Student: The target is Migration and invasion enhancer 1 from Hymenoptera, possibly one domain of it: MNIKVDIEYCGSCGHKKHFLELAEEIKKNVPNATVSGTAGRQASFEVQVNDELVYSKLETLAFPDFGAIADMIKDVSAGKPVKKIEPQTADCILL

The starting binder is an antibody Fv: VH: QVQLVQSGAEVKKPGASVKVSCKAFGYNFTRGLIHWVRQAPGQGLEWVGWILPSVGLTNYAQKFQGRVTMTRDTSISTAYMELSRLRSDDTAVYYCARDLLEDLSIDIWGQGTMVTVSS VL: DIQMTQSPSSVSASVGDRVTIACRASESIEKMLNWYQQRPGKAPQLLIYAASNLYSGVPSRFSGSGSGTDFTLTINSLQPEDFATYYCQQDYPLSPTFGGGTKLEIK

Folding the sequences together gives this model.
């Protein structure tokens, strides 16, 4: 119902722009979501939804798919549980 | 050719509200942020807040929480700042300013709107 | 909030002088520091972004330096049009703050 999104991003890396892009995507899909951001750790882009960590760039070393995050938040607004977002996979990375 | 044009000066009594407009020309208004910054006579610059015009997301300085509302109308490329429950220390020039984020800075300022609050 | 402290609050100098203005942040802002010039009765104008990069059209006599908490703006060979007030501004979090300003007066 009320969705709270908190994002820690690397300010010195220029990731304020990435925060605002994700915030824009979330607000387009879920206009009543509360989205806030904090400049924090080097190389960070850490997404929390209702105080649950759903994505960590510090762990994955890549930006999340912003559309996937926005879609999950839309599902949460419809009553589904918060879930973690998988890192984006390059086409040819098979181990 | 890029410019921000603000509404004219306002004189208000304590307790009233004021709404200042800021019309953008020469660029895509939905790109980046619009900041509002004020300057009391003889004083320095004080950040009031910003709005992201594409979706209307706002961020306000703590000092103004509960008294300021920033809105926009993208169909006329115009941002608005409304300040309520005015008091004499709100007397200032209010500027809007553009931040495209690509330059990592505020680069284009409106001409300013003088708001005078006197009893 | 990150507090920005400028010094001096005013300075008098002659045309041709080298002037240095200091700005200190209450916590590290890395290089996320901008400088603005404001002439009397005018809106501020961007001079320097990211501590040391000259904005388009700004004369090369202006330079900025610093990182972390301590920053400087330097004007080499002061010109009559440089008579203005200068502000630093941090851009590290989403909520920028400005320094108190330094008024440059030409003798």
């Amino acid at each position: 119902m009320n969705i709270k999104v908190d994002i820690e991003y690397c300010g010195s890396c220029g990731h304020k722009k990435h925060f605002l892009e994700l915030a824009e995507e979330i607000k387009k899909n879920v206009p009543n979501a509360t989205v806030s951001g904090t400049a924090g750790r080097q190389a960070s882009f850490e997404v929390q939804v209702n105080d649950e960590l759903v994505y960590s760039k510090l762990e994955t070393l890549a930006f999340p798919d912003f559309g996937a995050i926005a879609d999950m938040i839309k599902d949460v607004s419809a009553g589904k549980p918060v879930k973690k977002i998988e890192p984006q996979t390059a086409d040819c990375i098979l181990l | 050719q890029v410019q921000l044009v603000q509404s004219g000066a306002e004189v208000k009594k304590p307790g009233a509200s004021v709404k200042v407009s800021c019309k953008a020309f020469g660029y895509n208004f939905t790109r980046g942020l619009i900041h509002w910054v004020r300057q009391a006579p003889g004083q320095g610059l004080e950040w009031v807040g910003w709005i992201l015009p594409s979706v209307g997301l706002t961020n306000y300085a703590q000092k103004f929480q509960g008294r300021v509302t920033m809105t926009r109308d993208t169909s006329i490329s115009t941002a608005y700042m409304e300040l309520s429950r005015l008091r004499s220390d709100d007397t200032a020039v209010y500027y809007c300013a553009r931040d495209l984020l690509e330059d990592l800075s505020i680069d284009i300022w409106g001409q300013g709107t003088m708001v005078t609050v006197s009893s | 909030d990150i507090q920005m402290t400028q010094s001096p609050s005013s300075v008098s100098a002659s045309v041709g002088d080298r002037v240095t203005i200091a700005c200190r942040a209450s916590e590290s802002i890395e290089k996320m520091l901008n400088w603005y010039q404001q002439r009397p009765g005018k809106a501020p104008q961007l001079l320097i972004y990211a501590a040391s990069n000259l904005y388009s059209g700004v004369p090369s006599r202006f330079s900025g330096s610093g990182s972390g908490t301590d920053f400087t703006l330097t004007i080499n060979s002061l010109q009559p049009e440089d008579f203005a007030t200068y502000y630093c501004q941090q851009d590290y979090p989403l909520s920028p703050t400005f320094g108190g300003g330094t008024k440059l007066e030409i003798k």

Where do they meet?

Tutor: Numbering each chain sequentially, the heavy chain lies against the target's helical L20, E24, K27 and K28. The light chain covers target Y9, G11, S12, K16, F19, G37 and A39. All the structures, gains, losses and neutral effects here are computational estimates, not measurements.

Student: Each step builds on the best design so far, initially this one. Do light-chain Y to L at position 92 and L to E at position 94 make the association less stable?

Tutor: Yes, it is predicted to be less stable. Light-chain L94 rests against target Y9, K16, F19 and G37, whereas E94 shifts to T38 and A39, hydrogen-bonding to the latter's backbone. Light-chain position 92 loses target G11 and A39. Despite new contacts elsewhere, a charge may suit the partly aromatic patch poorly.

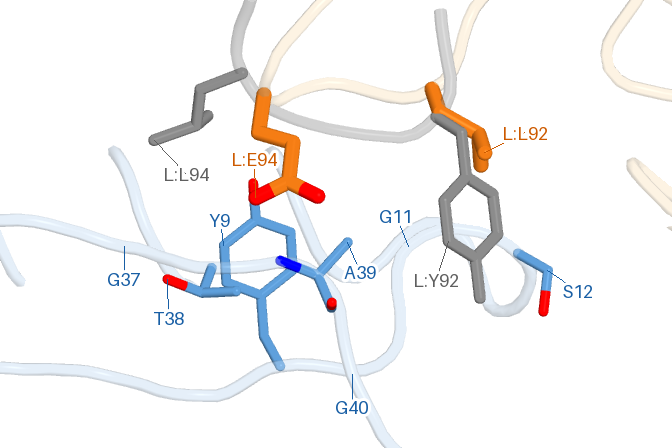
Light-chain Y to L at position 92 and L to E at position 94, old side chains gray and new orange, with target residues including Y9, G11 and A39 in blue. These views use one predicted model apiece and draw its polar contacts as dashes; a bond that most other predictions lack is treated as absent in the text.

Student: Is binding preserved with heavy-chain V to Y at position 55 and light-chain L to M at position 94?

Tutor: No, predicted binding is greatly reduced. Heavy-chain V55 ordinarily fits against target E24, K27 and K28. Both swaps reshape packing side chains, but the variant cannot be placed reliably, so its contacts are unknown.

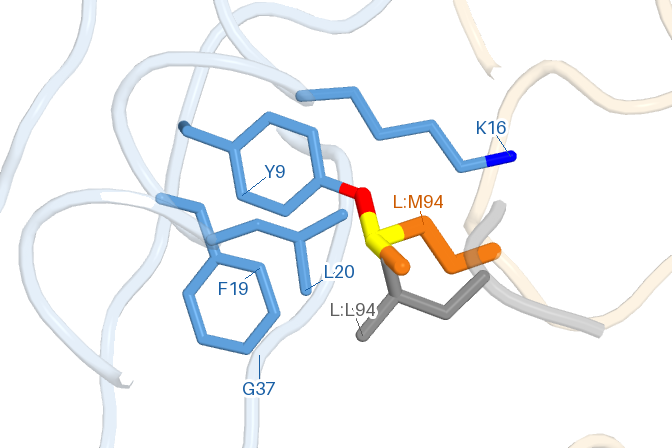
Light-chain L to M at position 94, with target Y9, K16 and F19.

Student: What follows from light-chain E to R at position 30 and D to S at position 91?

Tutor: Decline, as modelled. Light-chain R30 keeps a hydrogen bond to target S12 and adds one to Q42. However, light-chain D91 forms a salt bridge with target K16, which serine only grazes. Losing that charge pair may outweigh the addition.

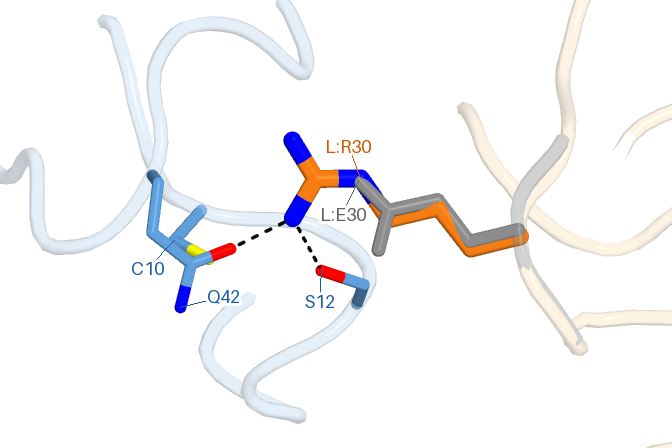
Light-chain E to R at position 30, with target S12 and Q42.

Student: How does a variant with light-chain P to L at position 93 and L to K at position 94 compare with the best design so far?

Tutor: It is predicted to underperform badly, with no dependable binding geometry. Light-chain P93 only skims the target, but its neighbor L94 packs beside target K16 and F19, where another positive charge could be unwelcome.

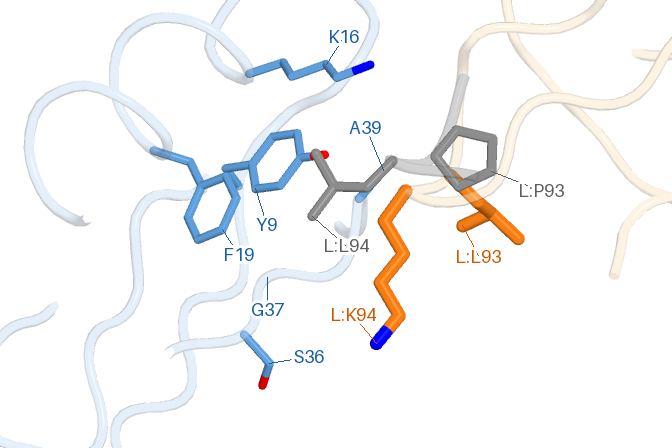
Light-chain P to L at position 93 and L to K at position 94, with target Y9, K16 and F19.

Student: With heavy-chain S to T at position 54 and light-chain L to Y at position 94, would the complex be more or less stable?

Tutor: Much less stable, by prediction. The swaps add bulk where heavy-chain S54 hydrogen-bonds to target E24 and where light-chain L94 meets target Y9 and F19. Crowding is plausible, though the new arrangement is uncertain.

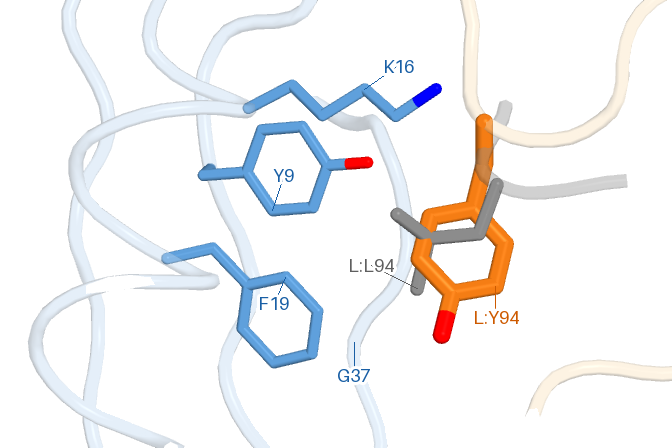
Light-chain L to Y at position 94, with target Y9, F19 and G37.

Student: Do heavy-chain P to V at position 53 and D to E at position 99 make the association less stable?

Tutor: No, the computed association becomes more stable, and both swaps carry forward. Heavy-chain D99 has no lasting target contact, but E99 forms a salt bridge with target K16, plausibly through its longer reach. Heavy-chain L52 and L104 gain packing against target E24 and K16 respectively, while heavy-chain W50 leaves target L20. Position 53 makes no consistent contact either way, though it could influence loop shape.

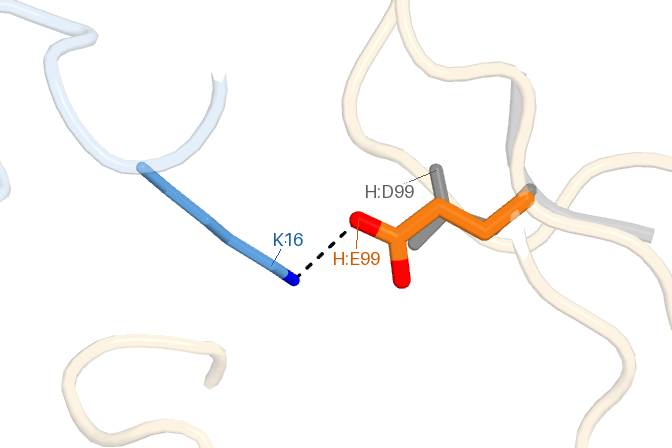
Heavy-chain D to E at position 99, with target K16.

Student: Is binding preserved with heavy-chain V to I at position 55 and light-chain E to R at position 30?

Tutor: No, it is predicted to fall sharply. Heavy-chain I55 trades target K28 for A23, light-chain R30 hydrogen-bonds to the backbone of target S12, and light-chain Y92 loses target A39. These modest shifts hardly explain so large a drop.

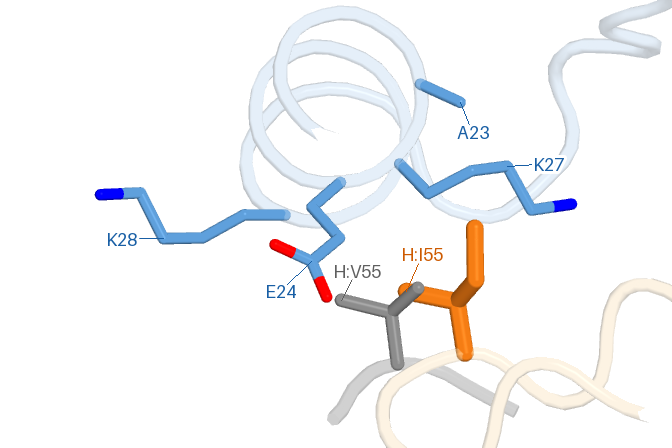
Heavy-chain V to I at position 55, with target A23, E24, K27 and K28.

Student: What verdict describes the effect of heavy-chain E to Q at position 99 with light-chain E to F at position 30?

Tutor: Decline, in predicted binding. Heavy-chain Q99 has glutamate's length without its charge, and the salt bridge to target K16 disappears. Light-chain F30 still leans on target S12 but loses the hydrogen bond, and light-chain L94 slips from target Y9 and G37. Either swap could be responsible.

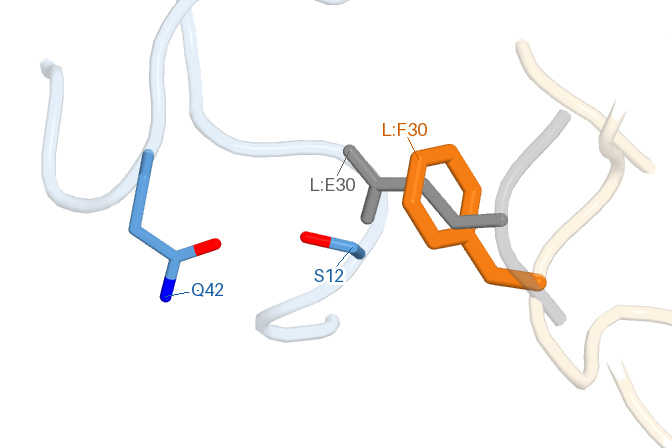
Light-chain E to F at position 30, with target S12 and Q42.

Student: Evaluate heavy-chain L to Q at position 57 with light-chain L to Q at position 94.

Tutor: The variant is expected to fall far below the best design so far. Heavy-chain position 57 exchanges packing against target K27 for a hydrogen bond to the V35 backbone. Light-chain Q94 gives up leucine's packing and merely brushes target G37 and T38, suggesting that this patch prefers a nonpolar partner.

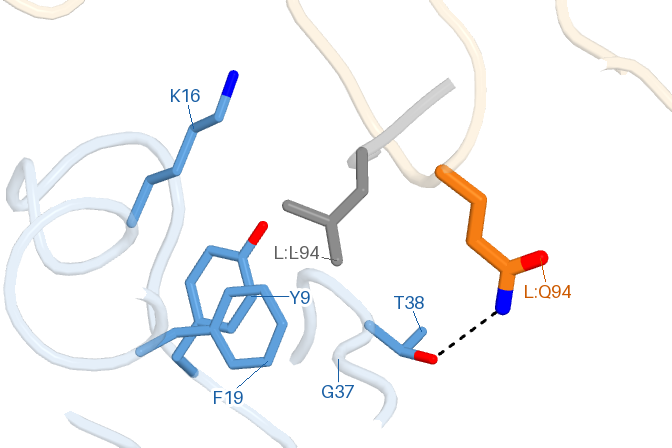
Light-chain L to Q at position 94, with target Y9, F19, G37 and T38.

Student: If heavy-chain V to Y at position 55 and L to Y at position 101 went in, would the complex be more or less stable?

Tutor: Far less stable, as computed. Heavy-chain Y101 keeps leucine's contact with target L20 and adds packing and a hydrogen bond to E24, while heavy-chain Y55 loses target K27. The rings may fit awkwardly, but the contacts alone don't account for such a loss.

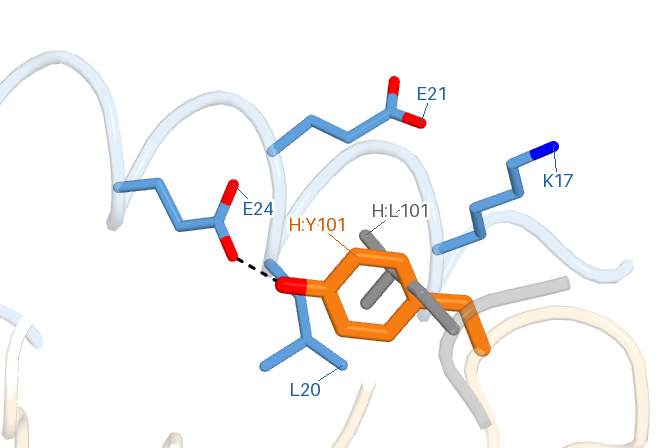
Heavy-chain L to Y at position 101, with target L20 and E24.

Student: Do heavy-chain L to R at position 52 and L to I at position 101 destabilize the association?

Tutor: Yes, severely in the prediction, leaving no trustworthy arrangement. The original leucines meet target E24 and L20 respectively. Arginine near an acid sounds attractive and isoleucine sounds conservative, yet either change of shape could spoil the fit.

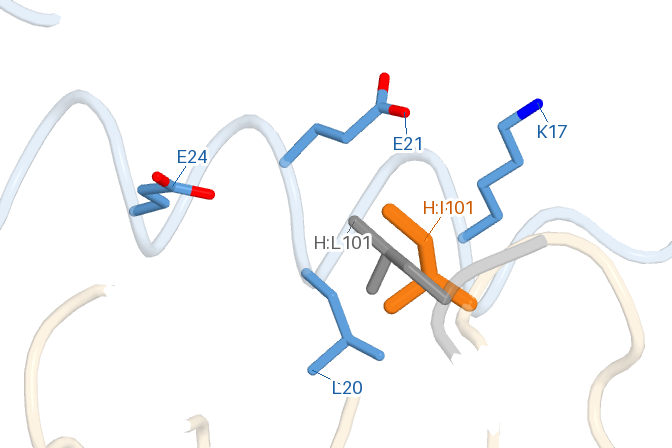
Heavy-chain L to I at position 101, with target K17, L20 and E24.

Student: Is binding preserved with heavy-chain L to N at position 52 and L to N at position 104?

Tutor: No, modelled binding is much weaker. Heavy-chain L52 lies against target E24, and heavy-chain L104 against target K16 and K17. Those charged residues have nonpolar stems, which asparagine may cover poorly, although the variant's placement is unresolved.

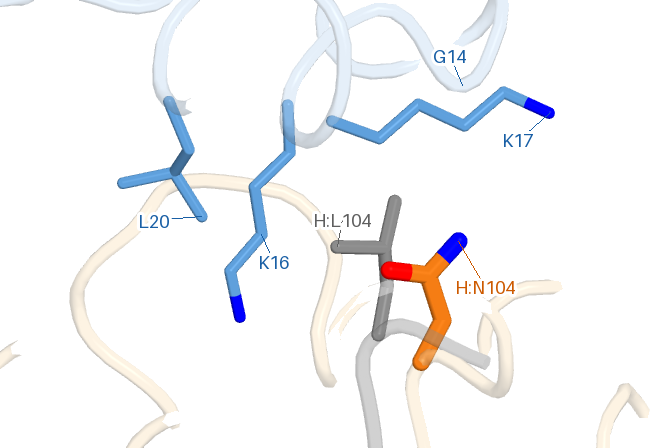
Heavy-chain L to N at position 104, with target K16, K17 and L20.

Student: Give me a verdict on heavy-chain R to Y at position 31 with V to T at position 55.

Tutor: Decline, predicted to be steep. Heavy-chain R31 sits near the like-charged target K17 but also forms a salt bridge with E21, which tyrosine cannot replace. Threonine puts a hydroxyl into valine's packing site. Without a reliable structure, either explanation is tentative.

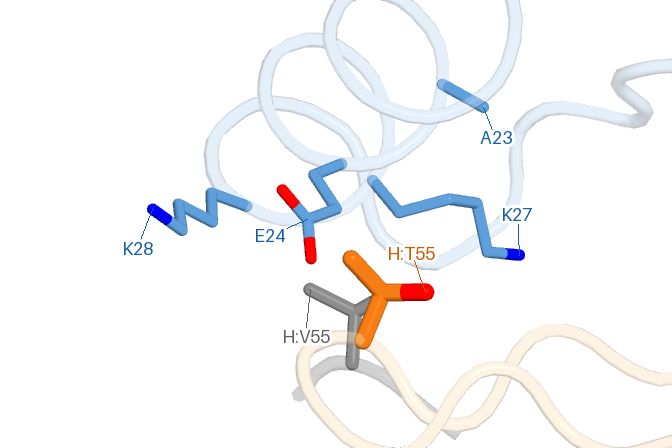
Heavy-chain V to T at position 55, laid onto the earlier design's pose, with target E24, K27 and K28.

Student: How does the binder fare with heavy-chain L to F at position 33 and S to W at position 54?

Tutor: It is predicted to trail the best design so far by a wide margin. Heavy-chain L33 touches target L20, and heavy-chain S54 hydrogen-bonds to target E24. Large rings may not fit there, though their contacts cannot be established.

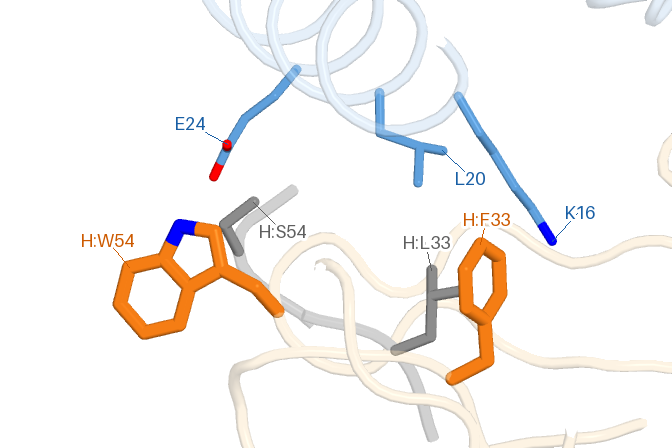
Heavy-chain L to F at position 33 and S to W at position 54, with target L20 and E24.

Student: Would light-chain Y to L at position 92 and P to T at position 93 make the complex more or less stable?

Tutor: More stable, by prediction, so this becomes the best design so far. Light-chain position 92 moves from target A39 onto G11 and S12, while light-chain T93, like proline, only skims target Y9 and A39. Heavy-chain W50 regains target L20, and light-chain M32 regains target S12. Neither swap is isolated, but the result suggests that light-chain E94 was the liability when it accompanied L92 earlier.

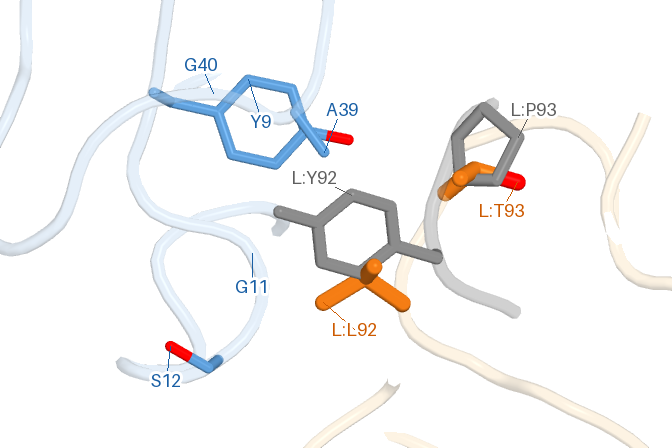
Light-chain Y to L at position 92 and P to T at position 93, with target G11, S12 and A39.

Student: Do heavy-chain V to W at position 55 and light-chain L to Y at position 94 make the association less stable?

Tutor: Yes, far less stable in the model, with no clear binding geometry. Rings replace the valine against target E24 and K27 and the leucine against target Y9 and F19, perhaps overfilling those spaces.

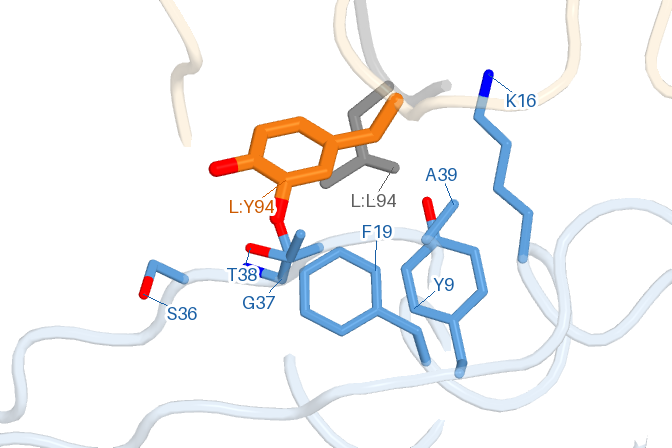
Light-chain L to Y at position 94, with target Y9, K16, F19 and G37.

Student: Is binding preserved with heavy-chain E to Y at position 102 and light-chain L to M at position 92?

Tutor: No, it is predicted to be reduced. Heavy-chain position 102 still grazes target K17, and light-chain position 92 still covers target G11 and S12. The contacts leave this result unexplained.

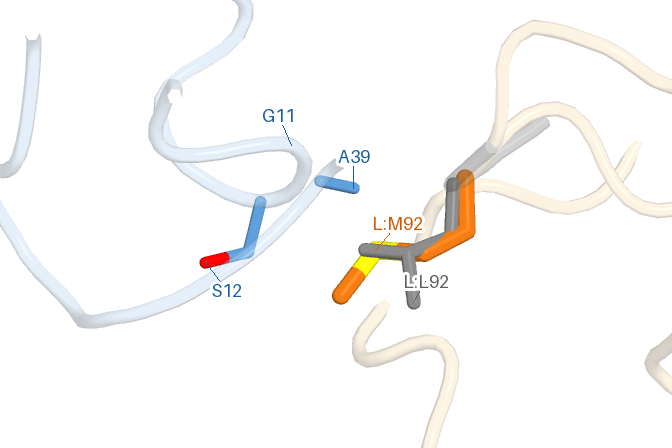
Light-chain L to M at position 92, with target G11 and S12.

Student: What is the consequence of heavy-chain E to D at position 102 and light-chain E to H at position 30?

Tutor: None, essentially, for predicted binding, so neither swap is kept. Heavy-chain D102 turns a glancing contact with target K17 into a salt bridge, while light-chain H30 stays against target S12 without the hydrogen bond. The effects may cancel, or both may be small.

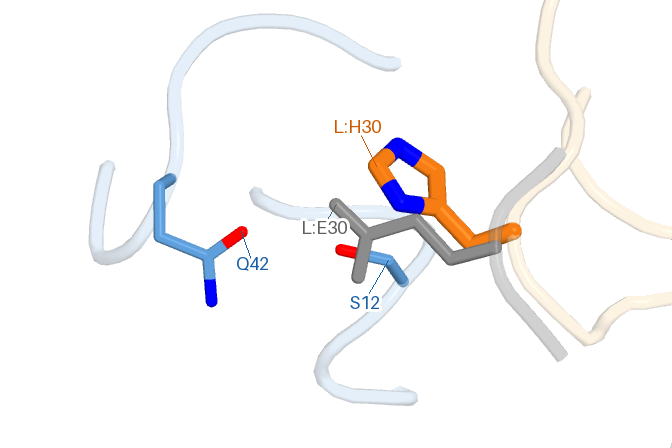
Light-chain E to H at position 30, with target S12 and Q42.

Student: Which design is best overall?

Tutor: The one with heavy-chain P to V at position 53 and D to E at position 99, plus light-chain Y to L at position 92 and P to T at position 93. It is predicted to bind far better than the start, with a confidently modelled interface: VH: QVQLVQSGAEVKKPGASVKVSCKAFGYNFTRGLIHWVRQAPGQGLEWVGWILVSVGLTNYAQKFQGRVTMTRDTSISTAYMELSRLRSDDTAVYYCARELLEDLSIDIWGQGTMVTVSS VL: DIQMTQSPSSVSASVGDRVTIACRASESIEKMLNWYQQRPGKAPQLLIYAASNLYSGVPSRFSGSGSGTDFTLTINSLQPEDFATYYCQQDLTLSPTFGGGTKLEIK

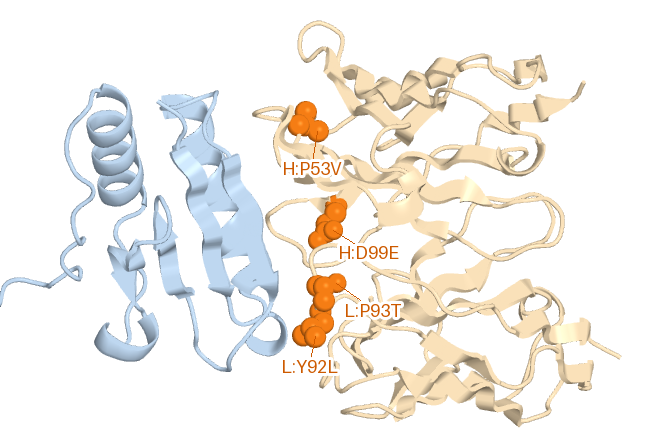
The whole final complex, target pale blue and binder pale orange, with side chains that differ from the start as orange spheres.

Student: What does this target want from a binder?

Tutor: The predictions favor acids that reach target K16, namely heavy-chain E99 and light-chain D91, amid nonpolar packing. Light-chain L94 fits target Y9, K16, F19 and G37, while light-chain M32 and L92 cover target G11 and S12. Heavy-chain L33, W50, L52 and L101 surround target L20, and compact heavy-chain V55 meets target E24 and K27. Hydrogen bonds join heavy-chain S54 to target E24 and light-chain E30 to target S12.

Because the swaps come in pairs, individual preferences remain inferences. Still, every step replacing light-chain L94 or heavy-chain V55 lowers predicted binding. The predictions favor keeping both, and avoiding neutral replacements for the acids at target K16, polar replacements for the packing leucines, and bulky new rings against the helix.